# Nanobody mutations against a putative FAD-linked oxidoreductase

The target was a bacterial putative FAD-linked oxidoreductase, possibly a single domain of it.

Target sequence: MQDRSLVSSLQTAVGRENVLTKKEDLICYSYDPTPNHHLPEAVVIPGNSDEVTQVMRLAYAAGVPVTPRGAGTNISGSSIPVQGGLVLAMHRFDRIIEIDTANLCAVVEAGVITAEFQSRVEALGLFYPPDPQALNMSTLGGNVATNAGGPRGFKYGVTRDYVLGFKMVLPDGRILTVGGKTVKNVTGYDLTKLFVGSEGTLGVFTELTLRLIPLPESKRTMLAVFDDILAAARSVSAVIAAKIIPTTLEYMDQEAMRLIESENA

Starting nanobody, numbered sequentially: QVKLEESGGGLVQAGRSLRLSCAASEHLLSFLAMGWFRQAPGKERESVAVIDMSNGGTSYADSVKGRFTISRDNAKKTLYLQMNSLKPEDTAVYYCAALSEGYTEFNSWGQGTQVTVSS

Predicted complex (target, then binder):
Amino acid sequence: MQDRSLVSSLQTAVGRENVLTKKEDLICYSYDPTPNHHLPEAVVIPGNSDEVTQVMRLAYAAGVPVTPRGAGTNISGSSIPVQGGLVLAMHRFDRIIEIDTANLCAVVEAGVITAEFQSRVEALGLFYPPDPQALNMSTLGGNVATNAGGPRGFKYGVTRDYVLGFKMVLPDGRILTVGGKTVKNVTGYDLTKLFVGSEGTLGVFTELTLRLIPLPESKRTMLAVFDDILAAARSVSAVIAAKIIPTTLEYMDQEAMRLIESENA
Amino acid sequence: QVKLEESGGGLVQAGRSLRLSCAASEHLLSFLAMGWFRQAPGKERESVAVIDMSNGGTSYADSVKGRFTISRDNAKKTLYLQMNSLKPEDTAVYYCAALSEGYTEFNSWGQGTQVTVSS
Repeated sequence: MQDRSLVSSLQTAVGRENVLTKKEDLICYSYDPTPNHHLPEAVVIPGNSDEVTQVMRLAYAAGVPVTPRGAGTNISGSSIPVQGGLVLAMHRFDRIIEIDTANLCAVVEAGVITAEFQSRVEALGLFYPPDPQALNMSTLGGNVATNAGGPRGFKYGVTRDYVLGFKMVLPDGRILTVGGKTVKNVTGYDLTKLFVGSEGTLGVFTELTLRLIPLPESKRTMLAVFDDILAAARSVSAVIAAKIIPTTLEYMDQEAMRLIESENA
Repeated sequence: QVKLEESGGGLVQAGRSLRLSCAASEHLLSFLAMGWFRQAPGKERESVAVIDMSNGGTSYADSVKGRFTISRDNAKKTLYLQMNSLKPEDTAVYYCAALSEGYTEFNSWGQGTQVTVSS
């Protein structure tokens, strides 16, 4: 049985339709690939930061743990409540607030779907490289909470490398703001590194400031053939010296390919 | 004006442990977060660990996970860093820092305490 006083207060904070208490609804938010399957007391669906703040304060006063969850995002089993608690579904935090093409950054709400964000910035000639998994519809906030990497990590780095700042609601309802578009690499950048990958232990991300890079041109694959292994090794240094940063670099047969650095035609 | 004062540094053999302390002039719950940073000679300052003052949630740099533990004693207004299985790479000046409401970066810093790990 849910605590009716807490549920009523949550309904006042976020609206009755945004507090789920029926068992069939709660089961949808209890699924977890680990063996720890626990039903939450309620699922709360806030629409803005003020509502998140109110929910967090209510849960804090009641001593009830809060687990944030994005649409299609799996939160690490290390943050699953032992018994009961609230699930905070962040899918209404779905706005791309700003894409700043001049400064190569974007400000987004934490519930934005990563693939959707990537499509939006690519349409503008920009690129958000972190790609945590091709099979999941993950959110930007979930990717930041887990420091998701994925297959592009070698060339482009992981999620942590692309977080310039964030807003977070702490368990007691206070708002923590770190970094942003204009904050540079003194202590601000270092702070984002610690909060990225916290898996929800420090608070709930509501807004992110993300770094973008220019969209790469089409990929080209070349075969280069060398007479000996020393020549092959020297070619790696030459590629890097020519400022060509490959997505992948493999040792290949020493057969010739005539494709070379583009600007010497 | 917030004052933070580190202690507990020194010379220690690799594989051993050391505990750093940070005494604060204010109750720890007045801060949003507190943390430990370190700076090795010729390197940029880097974050080591952070603790959320509201519920005690913690986060660690990958290089220290499983070896270092941040903790606090609210009654003593003291933040701790327990450093186990120390490595020569952990040699640095260690700084305690606090983040107050209204700031976007750690705004209060101690003077630092030297930790030297010999092989």

All structures and outcomes here came from computational prediction, not from an assay.

## F106→L

The CDR3 mutation F106→L was predicted to stabilize the complex. Like the phenylalanine before it, the leucine rested against target L191. Binder L99 now reached L191 too, while the backbone of binder S47 lost a hydrogen bond to target D190. The smaller side chain may have let CDR3 settle more closely around this helical leucine. The design became the incumbent.

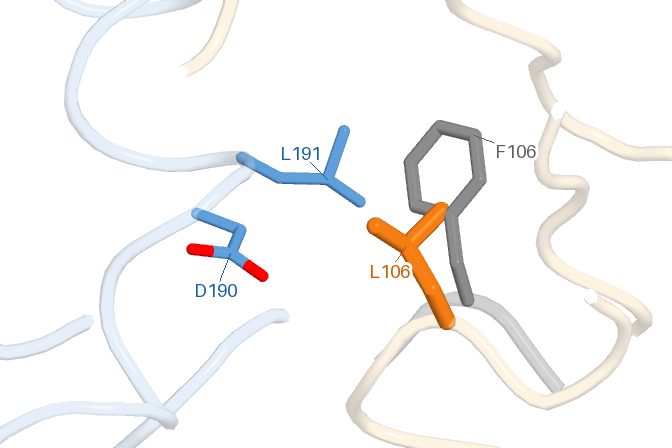
F106→L beside target D190 and L191, with the old side chain in gray, the new one in orange and target residues in blue. Only one of the repeated predictions is pictured each time, with dashes for its possible hydrogen bonds; the text counts only contacts that most of the models share.

## L29→N

In CDR1, L29→N made no appreciable difference in silico. Both residues hydrogen-bonded to target R174 through their backbone, which probably explains why a polar side chain could replace a hydrophobic one. The incumbent stayed.

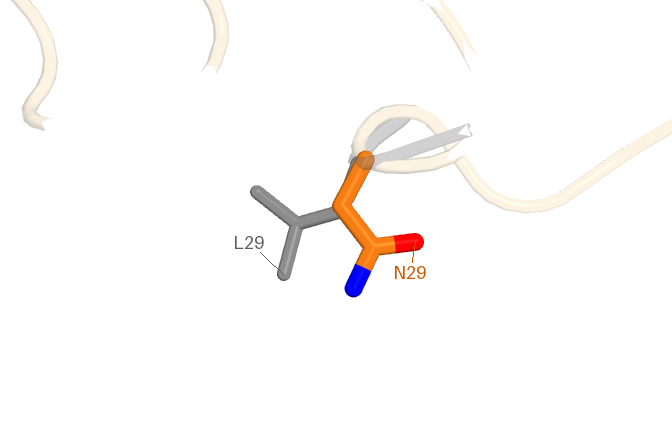
L29→N, with no target residue near enough to be drawn.

## T104→I

With T104→I in CDR3, the design underperformed badly in silico. The threonine had lain against target T177 and formed a backbone-to-backbone hydrogen bond with target G179. The variant could not be placed reliably on the target, so the cause remained uncertain. A bulkier, wholly nonpolar residue may have fitted poorly where the two backbones met.

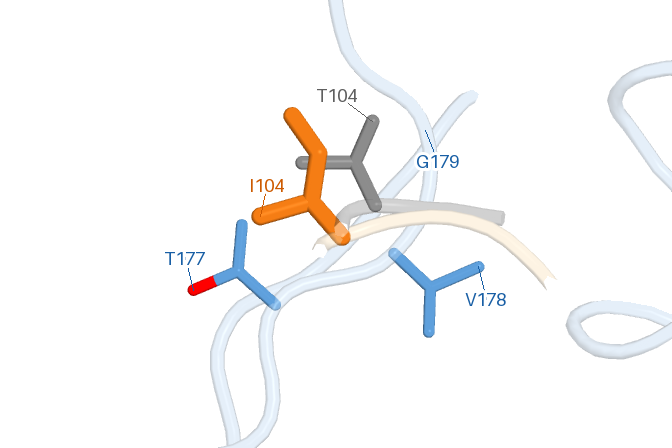
T104→I laid onto the earlier design's pose, with target T177, V178 and G179.

## A33→V

A33→V, in CDR1, outperformed the incumbent in silico. Alanine had only grazed target L176 and F195, whereas valine made full contact with both, its extra methyl groups apparently filling spare room on a hydrophobic surface. Binder S47 gained a hydrogen bond to the backbone of target D190, and binder L99 lost its contact with target L191. The mutation was carried forward alongside F106→L.

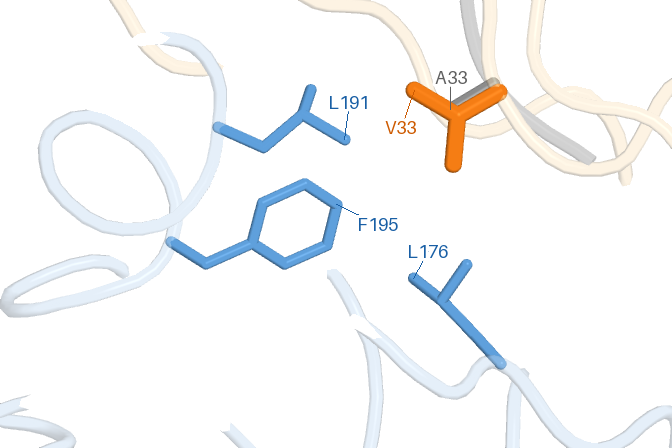
A33→V with target L176, L191 and F195.

## L32→E

The CDR1 mutation L32→E was predicted to destabilize the complex severely. Leucine had nestled against target L170, R174 and L176. The nanobody now adopted a different pose, with the glutamate forming a salt bridge to target K23. Burying a carboxylate between two leucines would likely have been too costly, even with an arginine nearby.

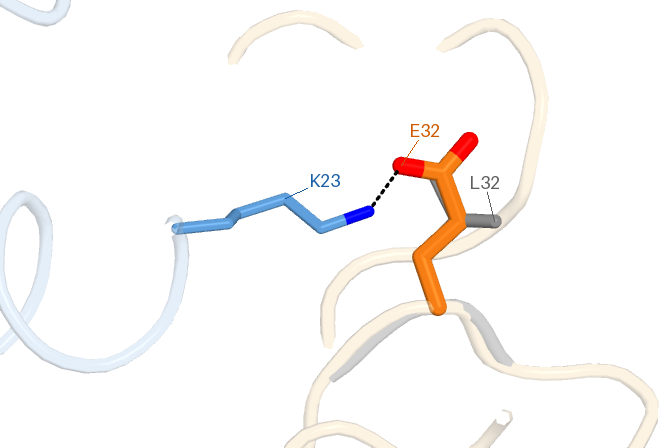
L32→E and target K23, with the old binder laid onto the new pose.

## S59→K

S59→K, in CDR2, fell far below the incumbent in silico. Lysine kept the serine's contact with target L194 and its hydrogen bond to that residue's backbone, and added a bond to the backbone of target V196. Binder F37 also reached target Y189. However, binder V33 lost target L176, and binder S47 lost both its D190 hydrogen bond and its L194 contact. Accommodating the long side chain may have shifted the nanobody away from its hydrophobic contacts.

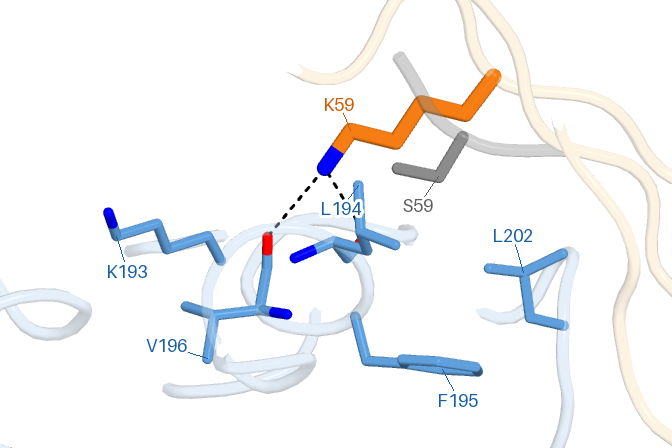
S59→K with target K193, L194, F195, V196 and L202.

## V50→Y

A large predicted destabilization followed V50→Y in CDR2. Valine had touched target L194, and tyrosine reached F195 as well. Binder N55 gained a hydrogen bond to the backbone of target T201, but binder S47 and S54 lost theirs to target D190 and Y60, respectively. The ring was plausibly too large for this site, disturbing the fit on either side despite its wider contact.

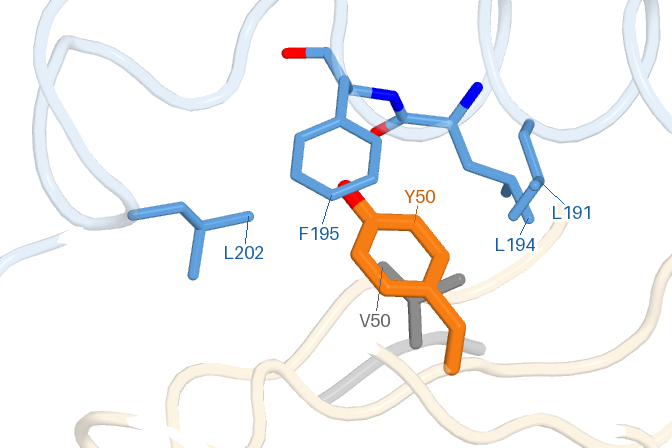
V50→Y with target L191, L194, F195 and L202.

## L29→R

L29→R performed about as well as the incumbent in silico. The backbone hydrogen bond to target R174 persisted, and the arginine added a hydrogen bond to target Y60 and a salt bridge to target D172. Elsewhere, binder R45 met target G188, and binder S47 lost its bond to target D190. The new positive charge sat close to R174, so repulsion may have offset the added polar contacts. Leucine was retained.

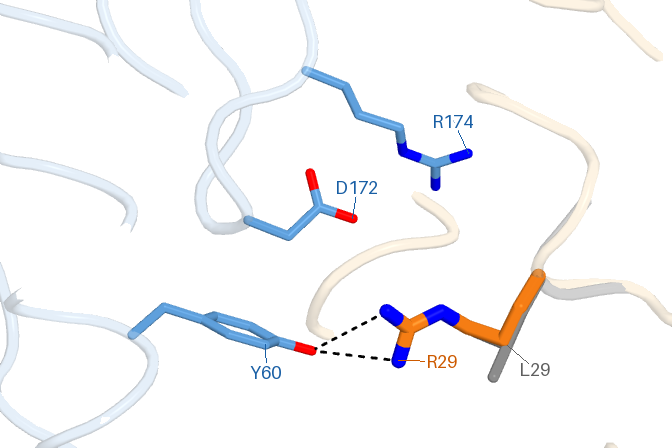
L29→R with target Y60, D172 and R174.

## L32→I

The design carrying L32→I underperformed by a wide margin in silico. Isoleucine kept the contact with target L170 but not those with R174 and L176. Binder L29 also lost its hydrogen bond to target R174, and binder V33 lost target L176, while the backbone of binder T58 gained a bond to target T201. Isoleucine is as hydrophobic as leucine but branches nearer the backbone, which suggested that shape mattered here as well as polarity.

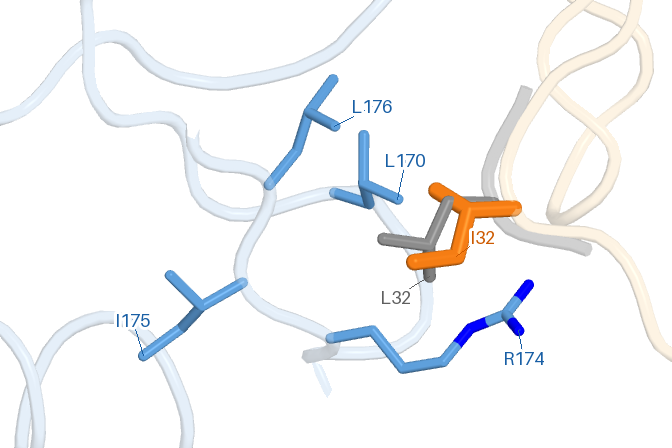
L32→I with target L170, R174, I175 and L176.

## L29→F

The predicted stability of the complex was essentially unchanged by L29→F. Phenylalanine made the same backbone hydrogen bond to target R174 as leucine, asparagine and arginine had. This position seemed to contribute mainly through its backbone, and the incumbent again stayed.

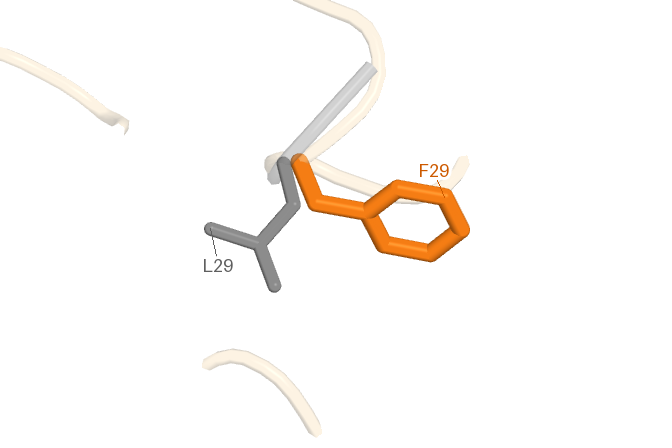
L29→F, with no target residue lying within drawing range.

## L32→Q

L32→Q was predicted to destabilize the complex greatly. No dependable binding arrangement emerged, so the glutamine's contacts could not be read. Even an uncharged amide appeared to be a poor substitute for the leucine that had fitted against target L170, R174 and L176.

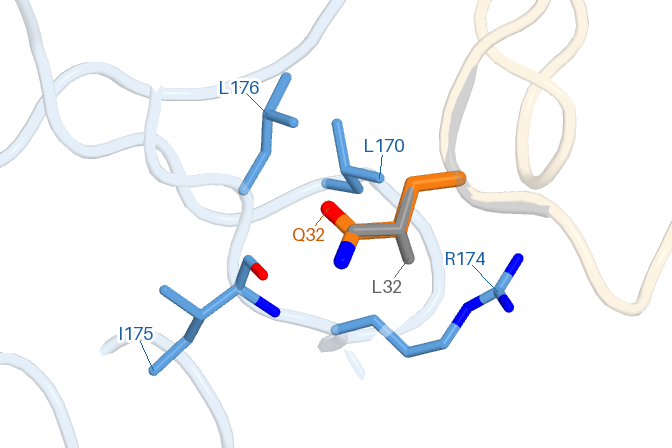
L32→Q laid onto the earlier design's pose, with target L170, R174, I175 and L176.

## L32→D

In silico, L32→D left the design far behind the incumbent. As with glutamate, the nanobody changed pose, and the aspartate formed a salt bridge with target K23 in place of leucine's contacts with L170, R174 and L176. A short, charged side chain presumably offered little to that largely nonpolar patch.

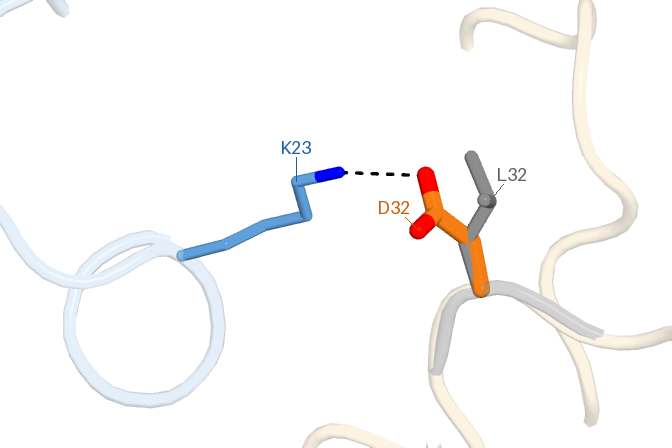
L32→D and target K23, with the old binder superimposed on the new pose.

## E101→L

The CDR3 mutation E101→L underperformed sharply in silico. Glutamate had only brushed target R174, and the leucine variant's placement was too uncertain to interpret. So slight a contact did not explain the loss, although the glutamate may have supplied charge attraction to R174 or supported the shape of the loop.

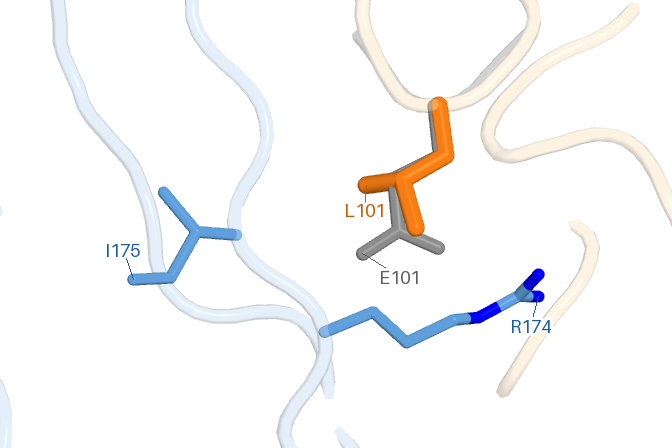
E101→L laid onto the earlier design's pose, with target R174 and I175.

## D52→V

D52→V, in CDR2, was predicted to stabilize the complex. Aspartate had made only marginal contact with target L170, P171 and L202. Valine sat firmly against L170, F195 and L202, and binder N55 gained a hydrogen bond to the backbone of target T201. The gain probably came from replacing a charge beside hydrophobic residues with a compact nonpolar group. This design became the incumbent.

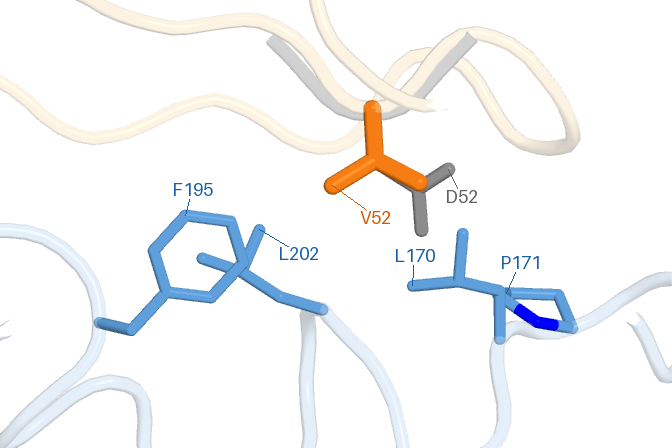
D52→V with target L170, P171, F195 and L202.

## Final design

The best design combined F106→L/A33→V/D52→V. It far outperformed the starting nanobody in silico, and its interface was predicted with confidence.

Final sequence: QVKLEESGGGLVQAGRSLRLSCAASEHLLSFLVMGWFRQAPGKERESVAVIVMSNGGTSYADSVKGRFTISRDNAKKTLYLQMNSLKPEDTAVYYCAALSEGYTELNSWGQGTQVTVSS

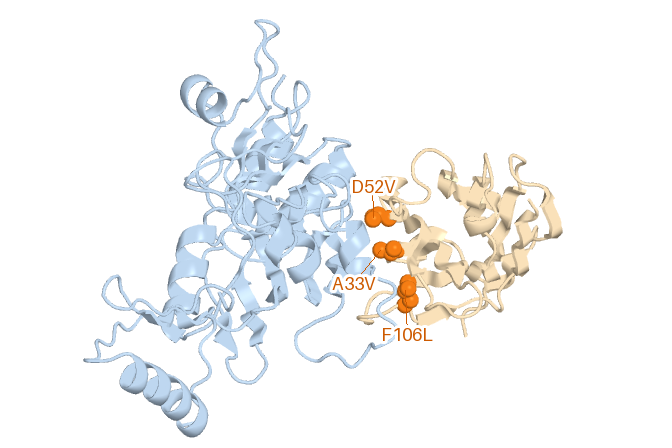
The whole final complex, with the target in pale blue, the binder in pale orange and side chains that differ from the start as orange spheres.

## What the predictions favored

The predictions favored closely fitting aliphatic side chains on the hydrophobic surface formed by target L170, L176, L191, L194, F195 and L202. On the binder, that meant leucine at 32, valine at 33, 50 and 52, and leucine at 106. Position 32 accepted none of the replacements tried, including isoleucine.

Around that core, the backbone of binder residues 29 to 31 hydrogen-bonded to target R174, and position 29 tolerated every side chain tested. The predictions also favored keeping the small, polar binder S59 by target L194 and T104 by target T177, along with the acidic E101 near target R174.

The changes to avoid were polar, charged or β-branched residues at binder position 32, bulky ones at 50 and 59, and larger or purely hydrophobic replacements for T104 and E101, as far as the single tests at those last four positions showed. Extra hydrogen bonds or salt bridges alone did not ensure a predicted gain, whereas every retained mutation placed a compact nonpolar side chain against the target's hydrophobic surface.